The binder covered a sheet face of its target, the minor curlin subunit, where leucine, valine and aromatic side chains lay beside small residues, bordered by loops carrying lysine and tyrosine. The binder was an antibody Fv, numbered here sequentially along each chain.

Target sequence: MGQVGTDNSARVRQEGSKLLSVISQEGGNNRAKVDQAGNYNFAYIEQTGNANDASISQSAYGNSAAIIQKGSGNKANITQYGTQKTAVVVQKQSHMAIRVTQR

Starting Fv: VH: QVQLQQSGAELARPGASVKLSCKATGYMSLFDFIQWVKQRPGQGMEWIGAIIPAFGYTRYTQKFKGKATLTADKSSSTAFMQLRSLASEDSAVYYCARQNFFGPDNSIAYWGQGTTLTVSS VL: QAVVTQESALTTSPGETVTLTCRSSTGAVTDDDDANWVQEKPDHLFTGLIGGTSNRAPGVPARFSGSLIGDKAALTITGAQTEDEAIYFCALSFNYRLVFGGGTKLTVL

Here is the predicted structure of the unmutated complex.
């Protein structure tokens, strides 16, 4: 995890093997949460700005997810239940919200 | 089908730096690794490091920390390896290869043609 | 650092079954080591055959199979063909770092 700024928070929980999570936060009051279970899952969160909220939840195996937020007050949630799923969310404005669920 | 095209042969003096390139064409996942490997005659294959170009995530063998720097340019689908403080032992053929580590087979299926580096005093 | 060891050379004949092995200095090879098999043909033509111990890369003939045998990873060629004459490298992954073996030169006579 790499953090620059104030009051950013990140939490990573991993249960399984060959799980990779990368979190990069720059700015203030950004929140990032990664919950990975299973095997061969990759999660990437990049937050630049303020008060962005990102959550990635992965299970099973072979799933890849990225959330890139460059603005303020953005919210993104990716949940992957299946296998070999790929999801990328890019929010380059403010106060955008999206929820992606892949089964 | 993915192809990896590497830059041409390099001749360098000791102490110099060189930047090798590896351009991917065809379909690639944003989550693929580009692996970098050194091959010297009689010394087999030596893993240098890897990069996930879309995110700039890198890993290196301890031996190559400080020697090699892996970067990528997303707009040109090109990965780069810079080798610094060149010495004679850096003379080798250098390969890039694509691995779909998180994909269905984990294989290192596609390889570049190699770049020959000669460091001569 | 782990050392990955392969037979230096093996000879087989067309139609025969041959098995190449890949040993780790750190202990038994398991599925967590992500054994990879790569073929080098003349003029430095490299092609990936197997990843994740047993998963064939796209387009790889079914005569190539990967497995674990005892404490080693194995590449089996069932019904070897003359074009299978090549050098075969295995690679194991330790915490996202690859370690290559020395390669096995397979001769098909």
């Amino acid at each position: 995890m790499g953090q620059v700024g104030t009051d950013n928070s990140a939490r990573v929980r991993q249960e399984g093997s060959k799980l990779l999570s990368v979190i990069s936060q720059e700015g203030g009051n950004n929140r990032a949460k990664v919950d990975q279970a299973g095997n061969y899952n990759f999660a990437y969160i990049e937050q630049t700005g303020n008060a962005n909220d990102a959550s990635i939840s992965q299970s099973a195996y072979g799933n890849s997810a990225a959330i890139i937020q460059k603005g303020s007050g953005n919210k993104a949630n990716i949940t992957q239940y299946g296998t070999q799923k790929t999801a990328v969310v890019v929010q380059k404005q403010s106060h955008m919200a999206i929820r992606v669920t892949q089964r | 089908q993915v192809q990896l095209q590497q830059s041409g042969a390099e001749l360098a003096r000791p102490g110099a730096s060189v930047k090798l390139s590896c351009k991917a064409t065809g379909y690639m996942s944003l989550f693929d690794f580009i692996q970098w490997v050194k091959q010297r005659p009689g010394q087999g294959m030596e893993w240098i490091g890897a990069i996930i170009p879309a995110f700039g995530y890198t890993r290196y063998t301890q031996k190559f920390k400080g020697k090699a720097t892996l970067t990528a340019d997303k707009s040109s689908s090109t990965a780069f390896m810079q080798l610094r403080s060149l010495a004679s032992e850096d003379s080798a053929v250098y390969y890039c290869a694509r691995q779909n580590f998180f994909g269905p087979d984990n294989s290192i299926a596609y390889w570049g043609q190699g770049t020959t580096l000669t460091v001569s005093s | 650092q782990a050392v990955v060891t392969q037979e230096s050379a093996l000879t087989t004949s067309p139609g025969e079954t041959v098995t190449l092995t890949c040993r780790s200095s750190t202990g038994a090879v398991t599925d967590d080591d992500d054994a990879n098999w790569v073929q080098e043909k003349p003029d430095h033509l490299f092609t990936g055959l197997i990843g994740g111990t047993s998963n064939r890369a796209p387009g790889v003939p079914a005569r190539f199979s990967g497995s674990l045998i005892g404490d080693k990873a194995a590449l089996t060629i069932t019904g070897a063909q003359t074009e299978d004459e090549a050098i075969y490298f295995c690679a194991l992954s330790f915490n996202y770092r690859l370690v290559f073996g020395g390669g096995t030169k397979l001769t098909v006579l």

At the start, heavy Phe31, Ile52, Phe55 and Phe102 gathered around target Phe42, while the light chain met target Lys18, Leu19, Leu20 and Tyr40. All structures and changes in binding were computed, with nothing measured. Each trial was made from, and compared with, the best design so far, called the parent.

## Trial 1: light Tyr96His

Per the model, light Tyr96His probably lowered affinity. This CDR-L3 tyrosine had rested on target Leu20 and hydrogen bonded to the backbone of target Leu19. The variant could not be placed reliably, but the shorter histidine may have been unable to reach that backbone.

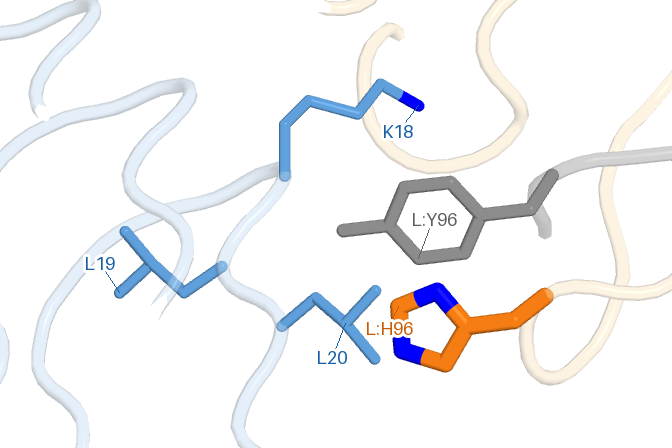
Light Tyr96His, with the old side chain gray, the new one orange, and target Lys18, Leu19 and Leu20 blue. Dashes in these pictures mark polar contacts in a single prediction; the discussion ignores those that don't recur across predictions.

## Trial 2: heavy Phe55Ser, light Asp32Thr

Heavy Phe55Ser with light Asp32Thr pushed predicted binding downward. The CDR-H2 phenylalanine had covered target Phe42, Tyr44 and Ala66, and the CDR-L1 aspartate had made a backbone hydrogen bond to target Lys18. No dependable pose emerged. Serine offers much less nonpolar surface, although either replacement could have been responsible.

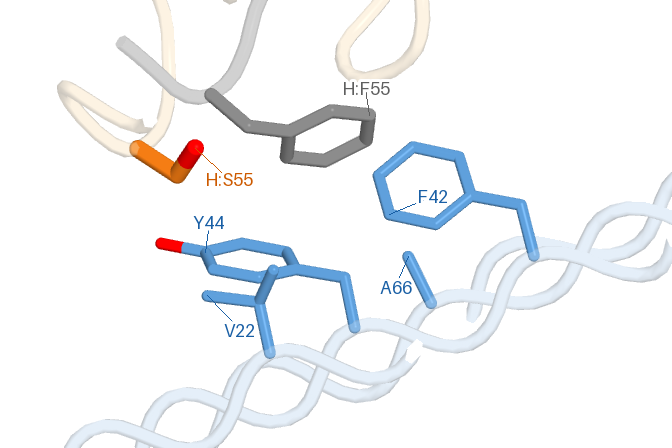
Heavy Phe55Ser beside target Val22, Phe42, Tyr44 and Ala66.

## Trial 3: heavy Gly103Asn, light Asp34Glu

The variant with heavy Gly103Asn and light Asp34Glu gave roughly equal predicted affinity, so the parent stayed. Heavy position 103, in CDR-H3, only grazed target Gln84 either way. Light Glu34 kept the hydrogen bond to target Tyr40 and added packing there, but lost the salt bridge to target Lys18, possibly an even trade.

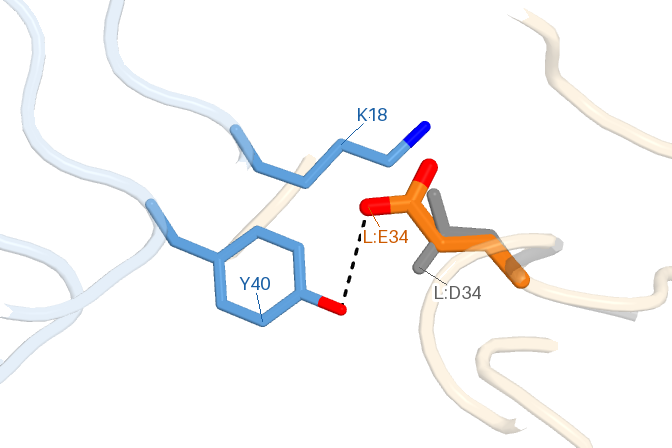
Light Asp34Glu with target Lys18 and Tyr40.

## Trial 4: heavy Met28Leu, Gly103Thr

Following heavy Met28Leu and Gly103Thr, the modelled complex was more stable, and this became the parent. Neither side chain at position 28, in CDR-H1, held a steady target contact. Heavy Thr103 brushed target Tyr40 as well as Gln84, and neighbouring heavy Pro104 gained packing against target Tyr61. Replacing a flexible glycine may have settled the loop, though neither replacement was tested alone.

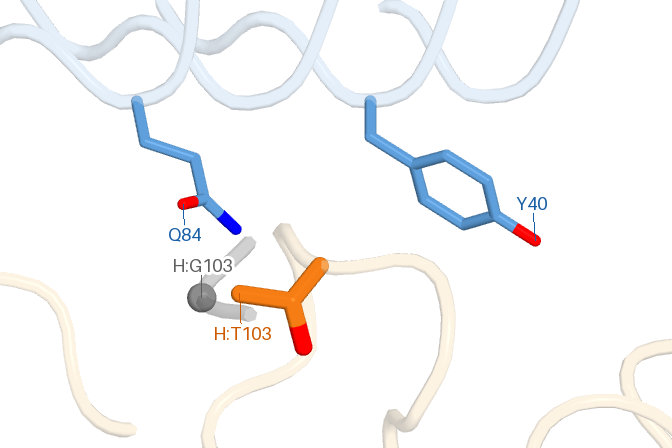
Heavy Gly103Thr near target Tyr40 and Gln84.

## Trial 5: heavy Phe102Met, light Tyr96Arg

For heavy Phe102Met with light Tyr96Arg, the computed result was a large loss of binding relative to the parent. Heavy Phe102 had lain against target Leu20, Tyr40 and Phe42, while light Tyr96 had packed and hydrogen bonded along target residues 18 to 20. The new arrangement was uncertain. Both rings were gone, and arginine may also have been repelled by target Lys18.

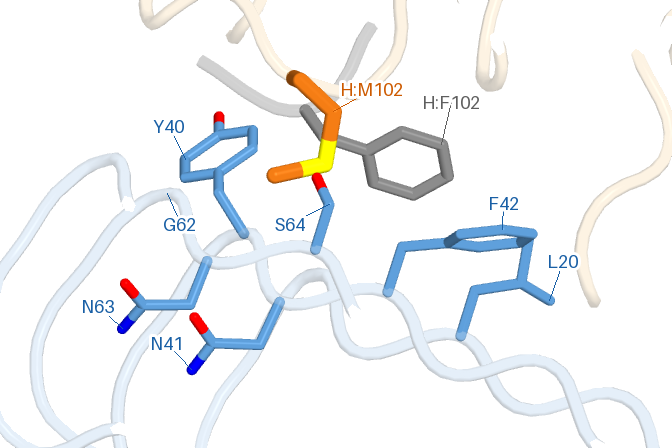
Heavy Phe102Met among target Leu20, Tyr40, Phe42 and Ser64.

## Trial 6: heavy Phe31Tyr, Phe102Asn, light Asp32Ala

According to the model, heavy Phe31Tyr and Phe102Asn with light Asp32Ala probably reduced affinity. Heavy Phe31 had contacted target Phe42, Ser64 and Thr86, heavy Phe102 the adjoining hydrophobic patch, and light Asp32 target Lys18. The heavy replacements added polarity and the light one removed a charge, but without a trustworthy pose the cause remained open.

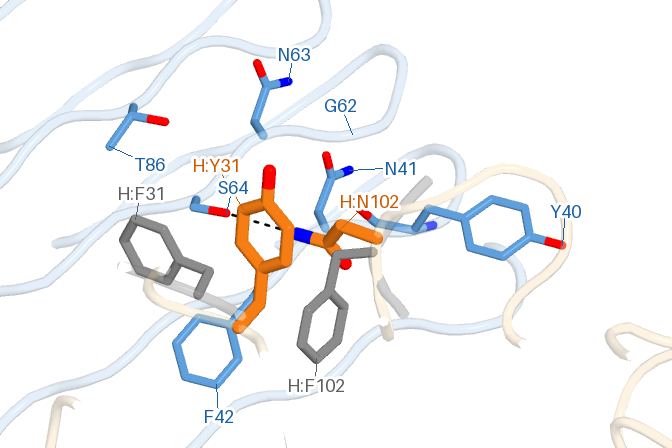
Heavy Phe102Asn and Phe31Tyr with target Tyr40, Phe42, Ser64 and Thr86.

## Trial 7: heavy Tyr57Asp

Basically, heavy Tyr57Asp drove predicted binding down. This CDR-H2 tyrosine had leaned on target Leu20 and Val22, and the model found no convincing placement for the variant. Aspartate is short and costly to strip of water, so it presumably made a poor partner for those aliphatic side chains.

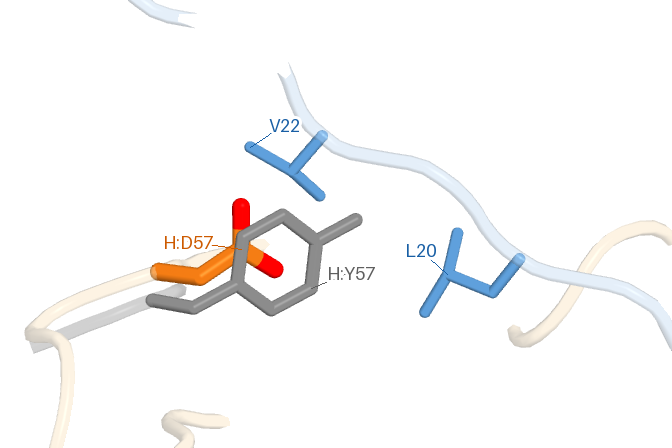
Heavy Tyr57Asp beside target Leu20 and Val22.

## Trial 8: heavy Thr103Ala, light Asp31Thr

Combining heavy Thr103Ala and light Asp31Thr led to a predicted affinity loss. Heavy Thr103 had skimmed target Tyr40 and Gln84, and light Asp31 had made a backbone hydrogen bond to target Lys18. Neither successor kept a steady contact. Heavy Pro104 also lost its packing on target Tyr61, consistent with threonine having helped to position the loop.

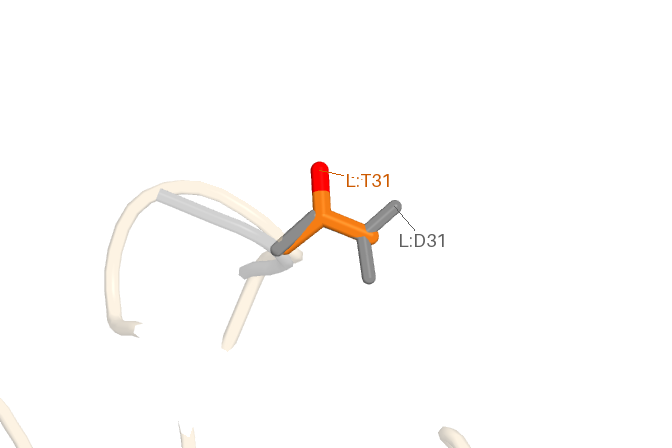
Light Asp31Thr, with no target residue close enough to be drawn.

## Trial 9: heavy Phe55Tyr

After heavy Phe55Tyr, the complex was predicted to be less stable. The phenylalanine had sat against target Phe42, Tyr44 and Ala66, whereas the tyrosine's contacts could not be established. Only a hydroxyl was added, so perhaps it lacked room or a hydrogen bonding partner.

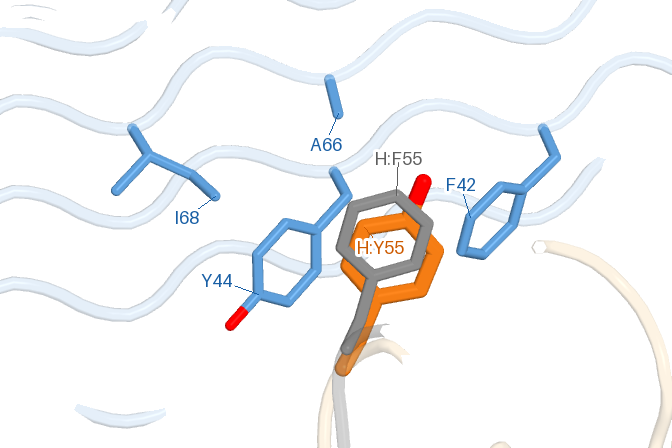
Heavy Phe55Tyr with target Phe42, Tyr44, Ala66 and Ile68.

## Trial 10: heavy Phe55Leu, Phe102Tyr, light Asp32Arg

With heavy Phe55Leu and Phe102Tyr plus light Asp32Arg, computed binding fell far below the parent's. Both phenylalanines had flanked target Phe42, and light Asp32 had lain against target Lys18. No reliable structure resulted. Placing arginine beside lysine was a plausible liability, but its effect could not be separated from the altered packing.

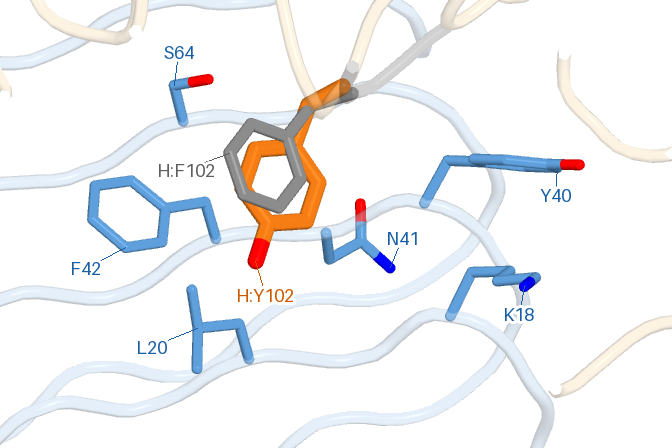
Heavy Phe102Tyr near target Lys18, Leu20, Tyr40 and Phe42.

## Trial 11: heavy Phe55Asn

Per the model, heavy Phe55Asn probably lowered affinity sharply. The ring that had covered target Phe42, Tyr44 and Ala66 gave way to a small polar amide, and the binding pose became uncertain. As a lone replacement, it suggested that this patch preferred a nonpolar partner.

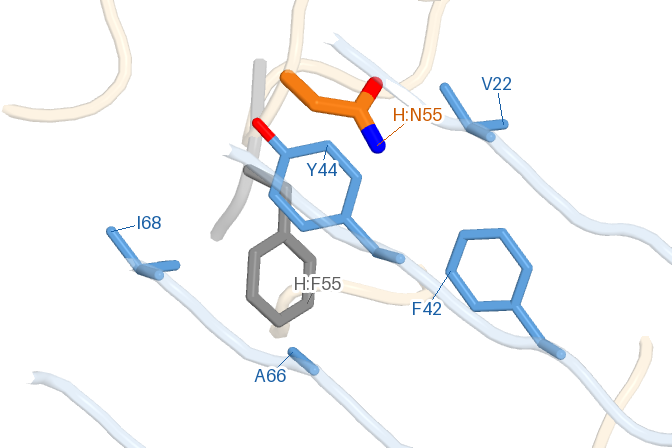
Heavy Phe55Asn facing target Phe42, Tyr44, Ala66 and Ile68.

## Trial 12: heavy Phe55Leu, Phe102Asn, light Asp33Lys

Heavy Phe55Leu and Phe102Asn with light Asp33Lys left predicted binding about where it was, and the parent was retained. Heavy Leu55 kept only target Tyr44, heavy Asn102 exchanged hydrophobic packing for a hydrogen bond to target Ser64, and light Lys33 lost the aspartate's faint contact with target Lys18. Heavy Tyr57 also left target Leu20.

Meanwhile, heavy Phe101 gained packing on target Phe42, and light Asp31 formed a salt bridge with target Lys18. These new contacts may have compensated, so the phenylalanines at heavy 55 and 102 were not indispensable in every setting.

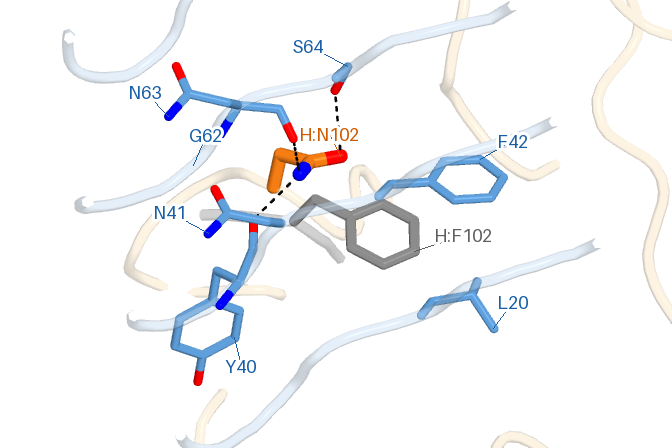
Heavy Phe102Asn with target Leu20, Tyr40, Phe42 and Ser64.

## Trial 13: heavy Phe31Thr, Phe101Met

The variant carrying heavy Phe31Thr and Phe101Met showed a large predicted affinity gain and became the parent. Heavy Thr31 kept target Phe42 but gave up Ser64 and Thr86, while heavy Met101 grazed target Tyr40 just as phenylalanine had. Elsewhere, light Asp34 gained packing on target Tyr40, and light Tyr96 a hydrogen bond to the backbone of target Lys18. Contacts at the replaced positions did not explain the gain, though the Fv may have seated differently.

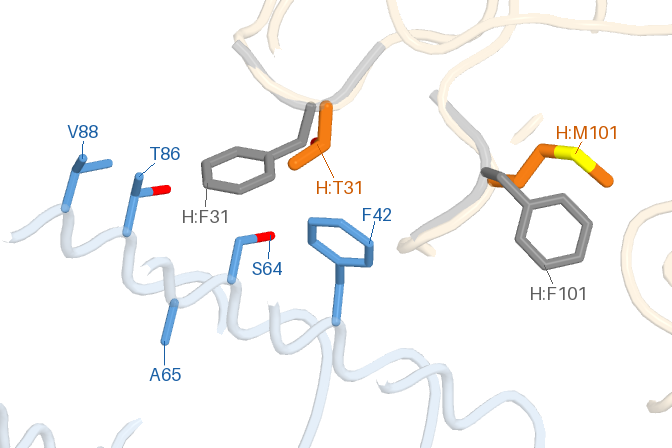
Heavy Phe31Thr and Phe101Met with target Phe42, Ser64, Thr86 and Val88.

## Trial 14: heavy Met101Ile, Pro104Tyr

Following heavy Met101Ile and Pro104Tyr, the modelled complex was much less stable. Position 101 still only brushed target Tyr40, but the new tyrosine lost proline's packing against target Tyr40 and Tyr61. Light Asp34 also lost its hold on target Tyr40, and light Asp32 its hydrogen bond to target Ser17, although heavy Phe102 picked up target Asn41. A reshaped CDR-H3 may have disturbed the adjacent light chain.

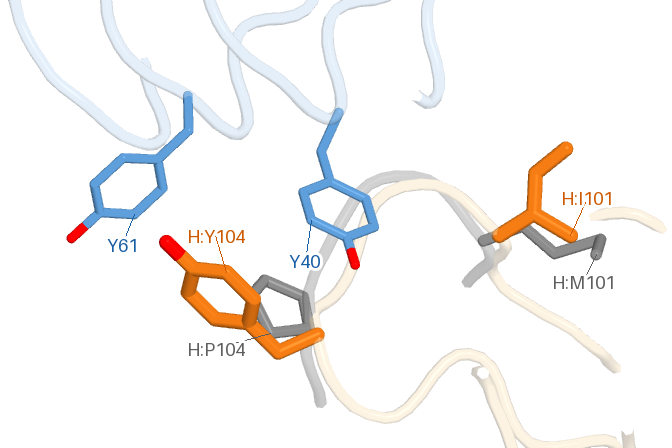
Heavy Pro104Tyr and Met101Ile near target Tyr40 and Tyr61.

## Trial 15: heavy Ala54Ser

For heavy Ala54Ser, predicted binding came out about level with the parent, and the replacement was not kept. Neither residue at this CDR-H2 position made lasting contact with the target, so the extra hydroxyl presumably had little to act on.

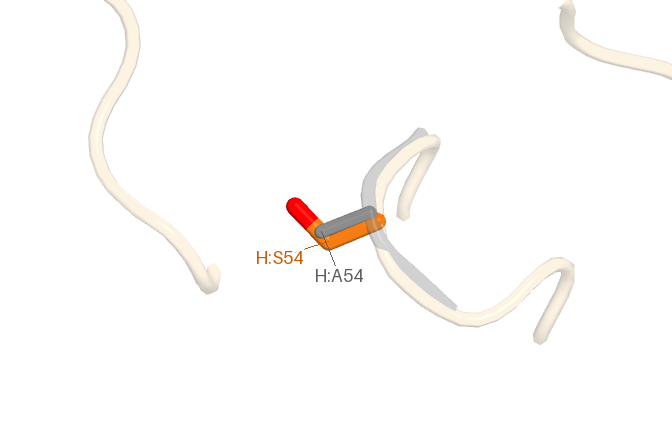
Heavy Ala54Ser, with no target residue near enough to show.

## Trial 16: heavy Pro104Arg

The model indicated that heavy Pro104Arg probably boosted affinity, and it was carried forward. Arginine preserved the packing on target Tyr40 and Tyr61 and added a backbone hydrogen bond to the latter. Heavy Thr103 gained a hydrogen bond to target Tyr61 too. Arginine can lie along aromatic rings and, unlike proline, has a backbone NH, either of which may have helped.

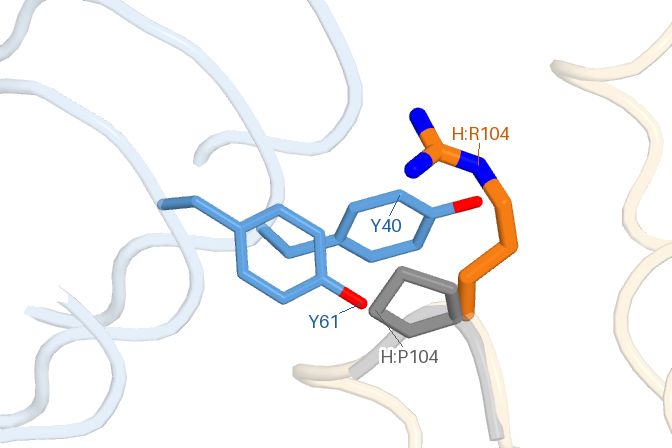
Heavy Pro104Arg beside target Tyr40 and Tyr61.

## Trial 17: heavy Phe102Leu

Heavy Phe102Leu pushed computed binding downward. Leucine touched target Leu20 and Phe42 just as phenylalanine had, so the contact partners did not account for the loss. A smaller, branched side chain may have fitted less closely than the flat ring.

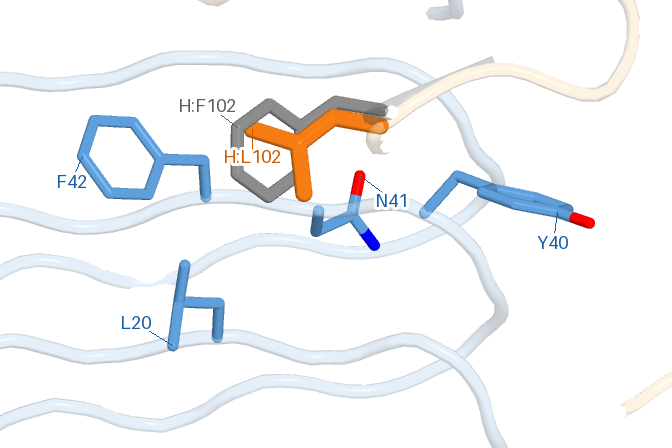
Heavy Phe102Leu among target Leu20, Tyr40, Asn41 and Phe42.

## Trial 18: heavy Thr31Phe, Pro53Ile, light Ser93Asp

Together, heavy Thr31Phe and Pro53Ile with light Ser93Asp gave a predicted affinity gain, and all were kept. Where threonine had reached only target Phe42, the restored ring also covered target Ser64, Ala65, Ala66, Thr86 and Val88. In CDR-L3, light Asp93 turned a glancing contact with target Lys18 into a salt bridge.

Heavy position 53 had no steady contact before or after, but nearby heavy Phe55 exchanged target Phe42 for Ile68, and heavy Tyr57 lost target Leu20. Light Asp32 gained packing on target Lys18. Broader packing and charge pairing were both plausible contributors, though neither was isolated.

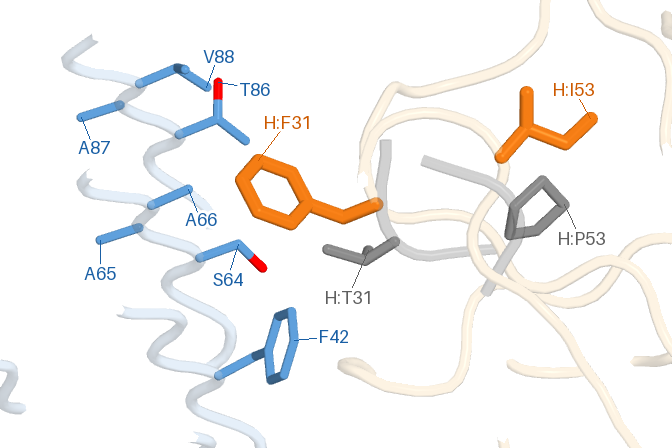
Heavy Thr31Phe and Pro53Ile with target Phe42, Ser64, Ala66, Thr86 and Val88.

## The resulting design

The best design was that of trial 18, with a confidently modelled interface and far better predicted binding than the start. It carried heavy Met28Leu, Pro53Ile, Phe101Met, Gly103Thr and Pro104Arg, plus light Ser93Asp.

Final Fv: VH: QVQLQQSGAELARPGASVKLSCKATGYLSLFDFIQWVKQRPGQGMEWIGAIIIAFGYTRYTQKFKGKATLTADKSSSTAFMQLRSLASEDSAVYYCARQNMFTRDNSIAYWGQGTTLTVSS VL: QAVVTQESALTTSPGETVTLTCRSSTGAVTDDDDANWVQEKPDHLFTGLIGGTSNRAPGVPARFSGSLIGDKAALTITGAQTEDEAIYFCALDFNYRLVFGGGTKLTVL

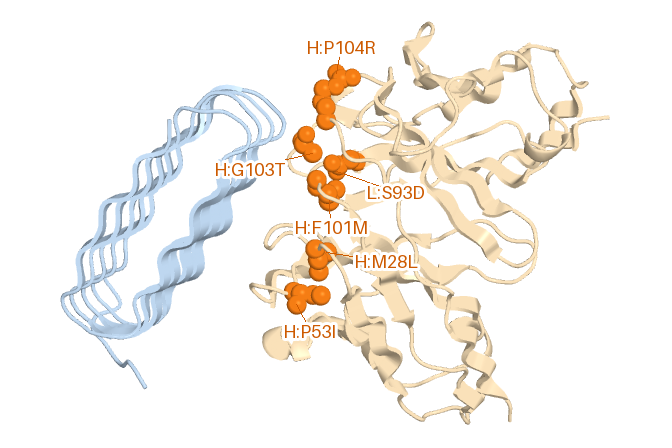
The whole final complex, with the target pale blue, the binder pale orange, and side chains that differ from the start as orange spheres.

## What the predictions favored

Over the sheet, the predictions favored hydrophobic, mostly aromatic side chains: heavy Phe31, Ile52 and Phe102 around target Phe42, heavy Phe55 on target Tyr44, Ala66 and Ile68, and heavy Tyr57 on target Val22 and Tyr44. Heavy position 31 seemed to depend on context, since both removing and restoring its ring accompanied gains.

At the loops, they favored aspartates at light 32, 34 and 93 around target Lys18, with light Tyr96 bonding to that lysine's backbone and covering target Leu20. Heavy Thr103 and Arg104 supplied hydrogen bonds to target Tyr61, with the arginine also lying against target Tyr40.

The clearest things to avoid were the replacements that lowered predicted binding on their own: asparagine or tyrosine at heavy 55, aspartate at heavy 57, leucine at heavy 102 and histidine at light 96. Arginine beside target Lys18 and tyrosine at heavy 104 were also suspect, though tested only in combinations. Giving up the rings at heavy 55 and 102 was tolerated only in a variant where other contacts formed.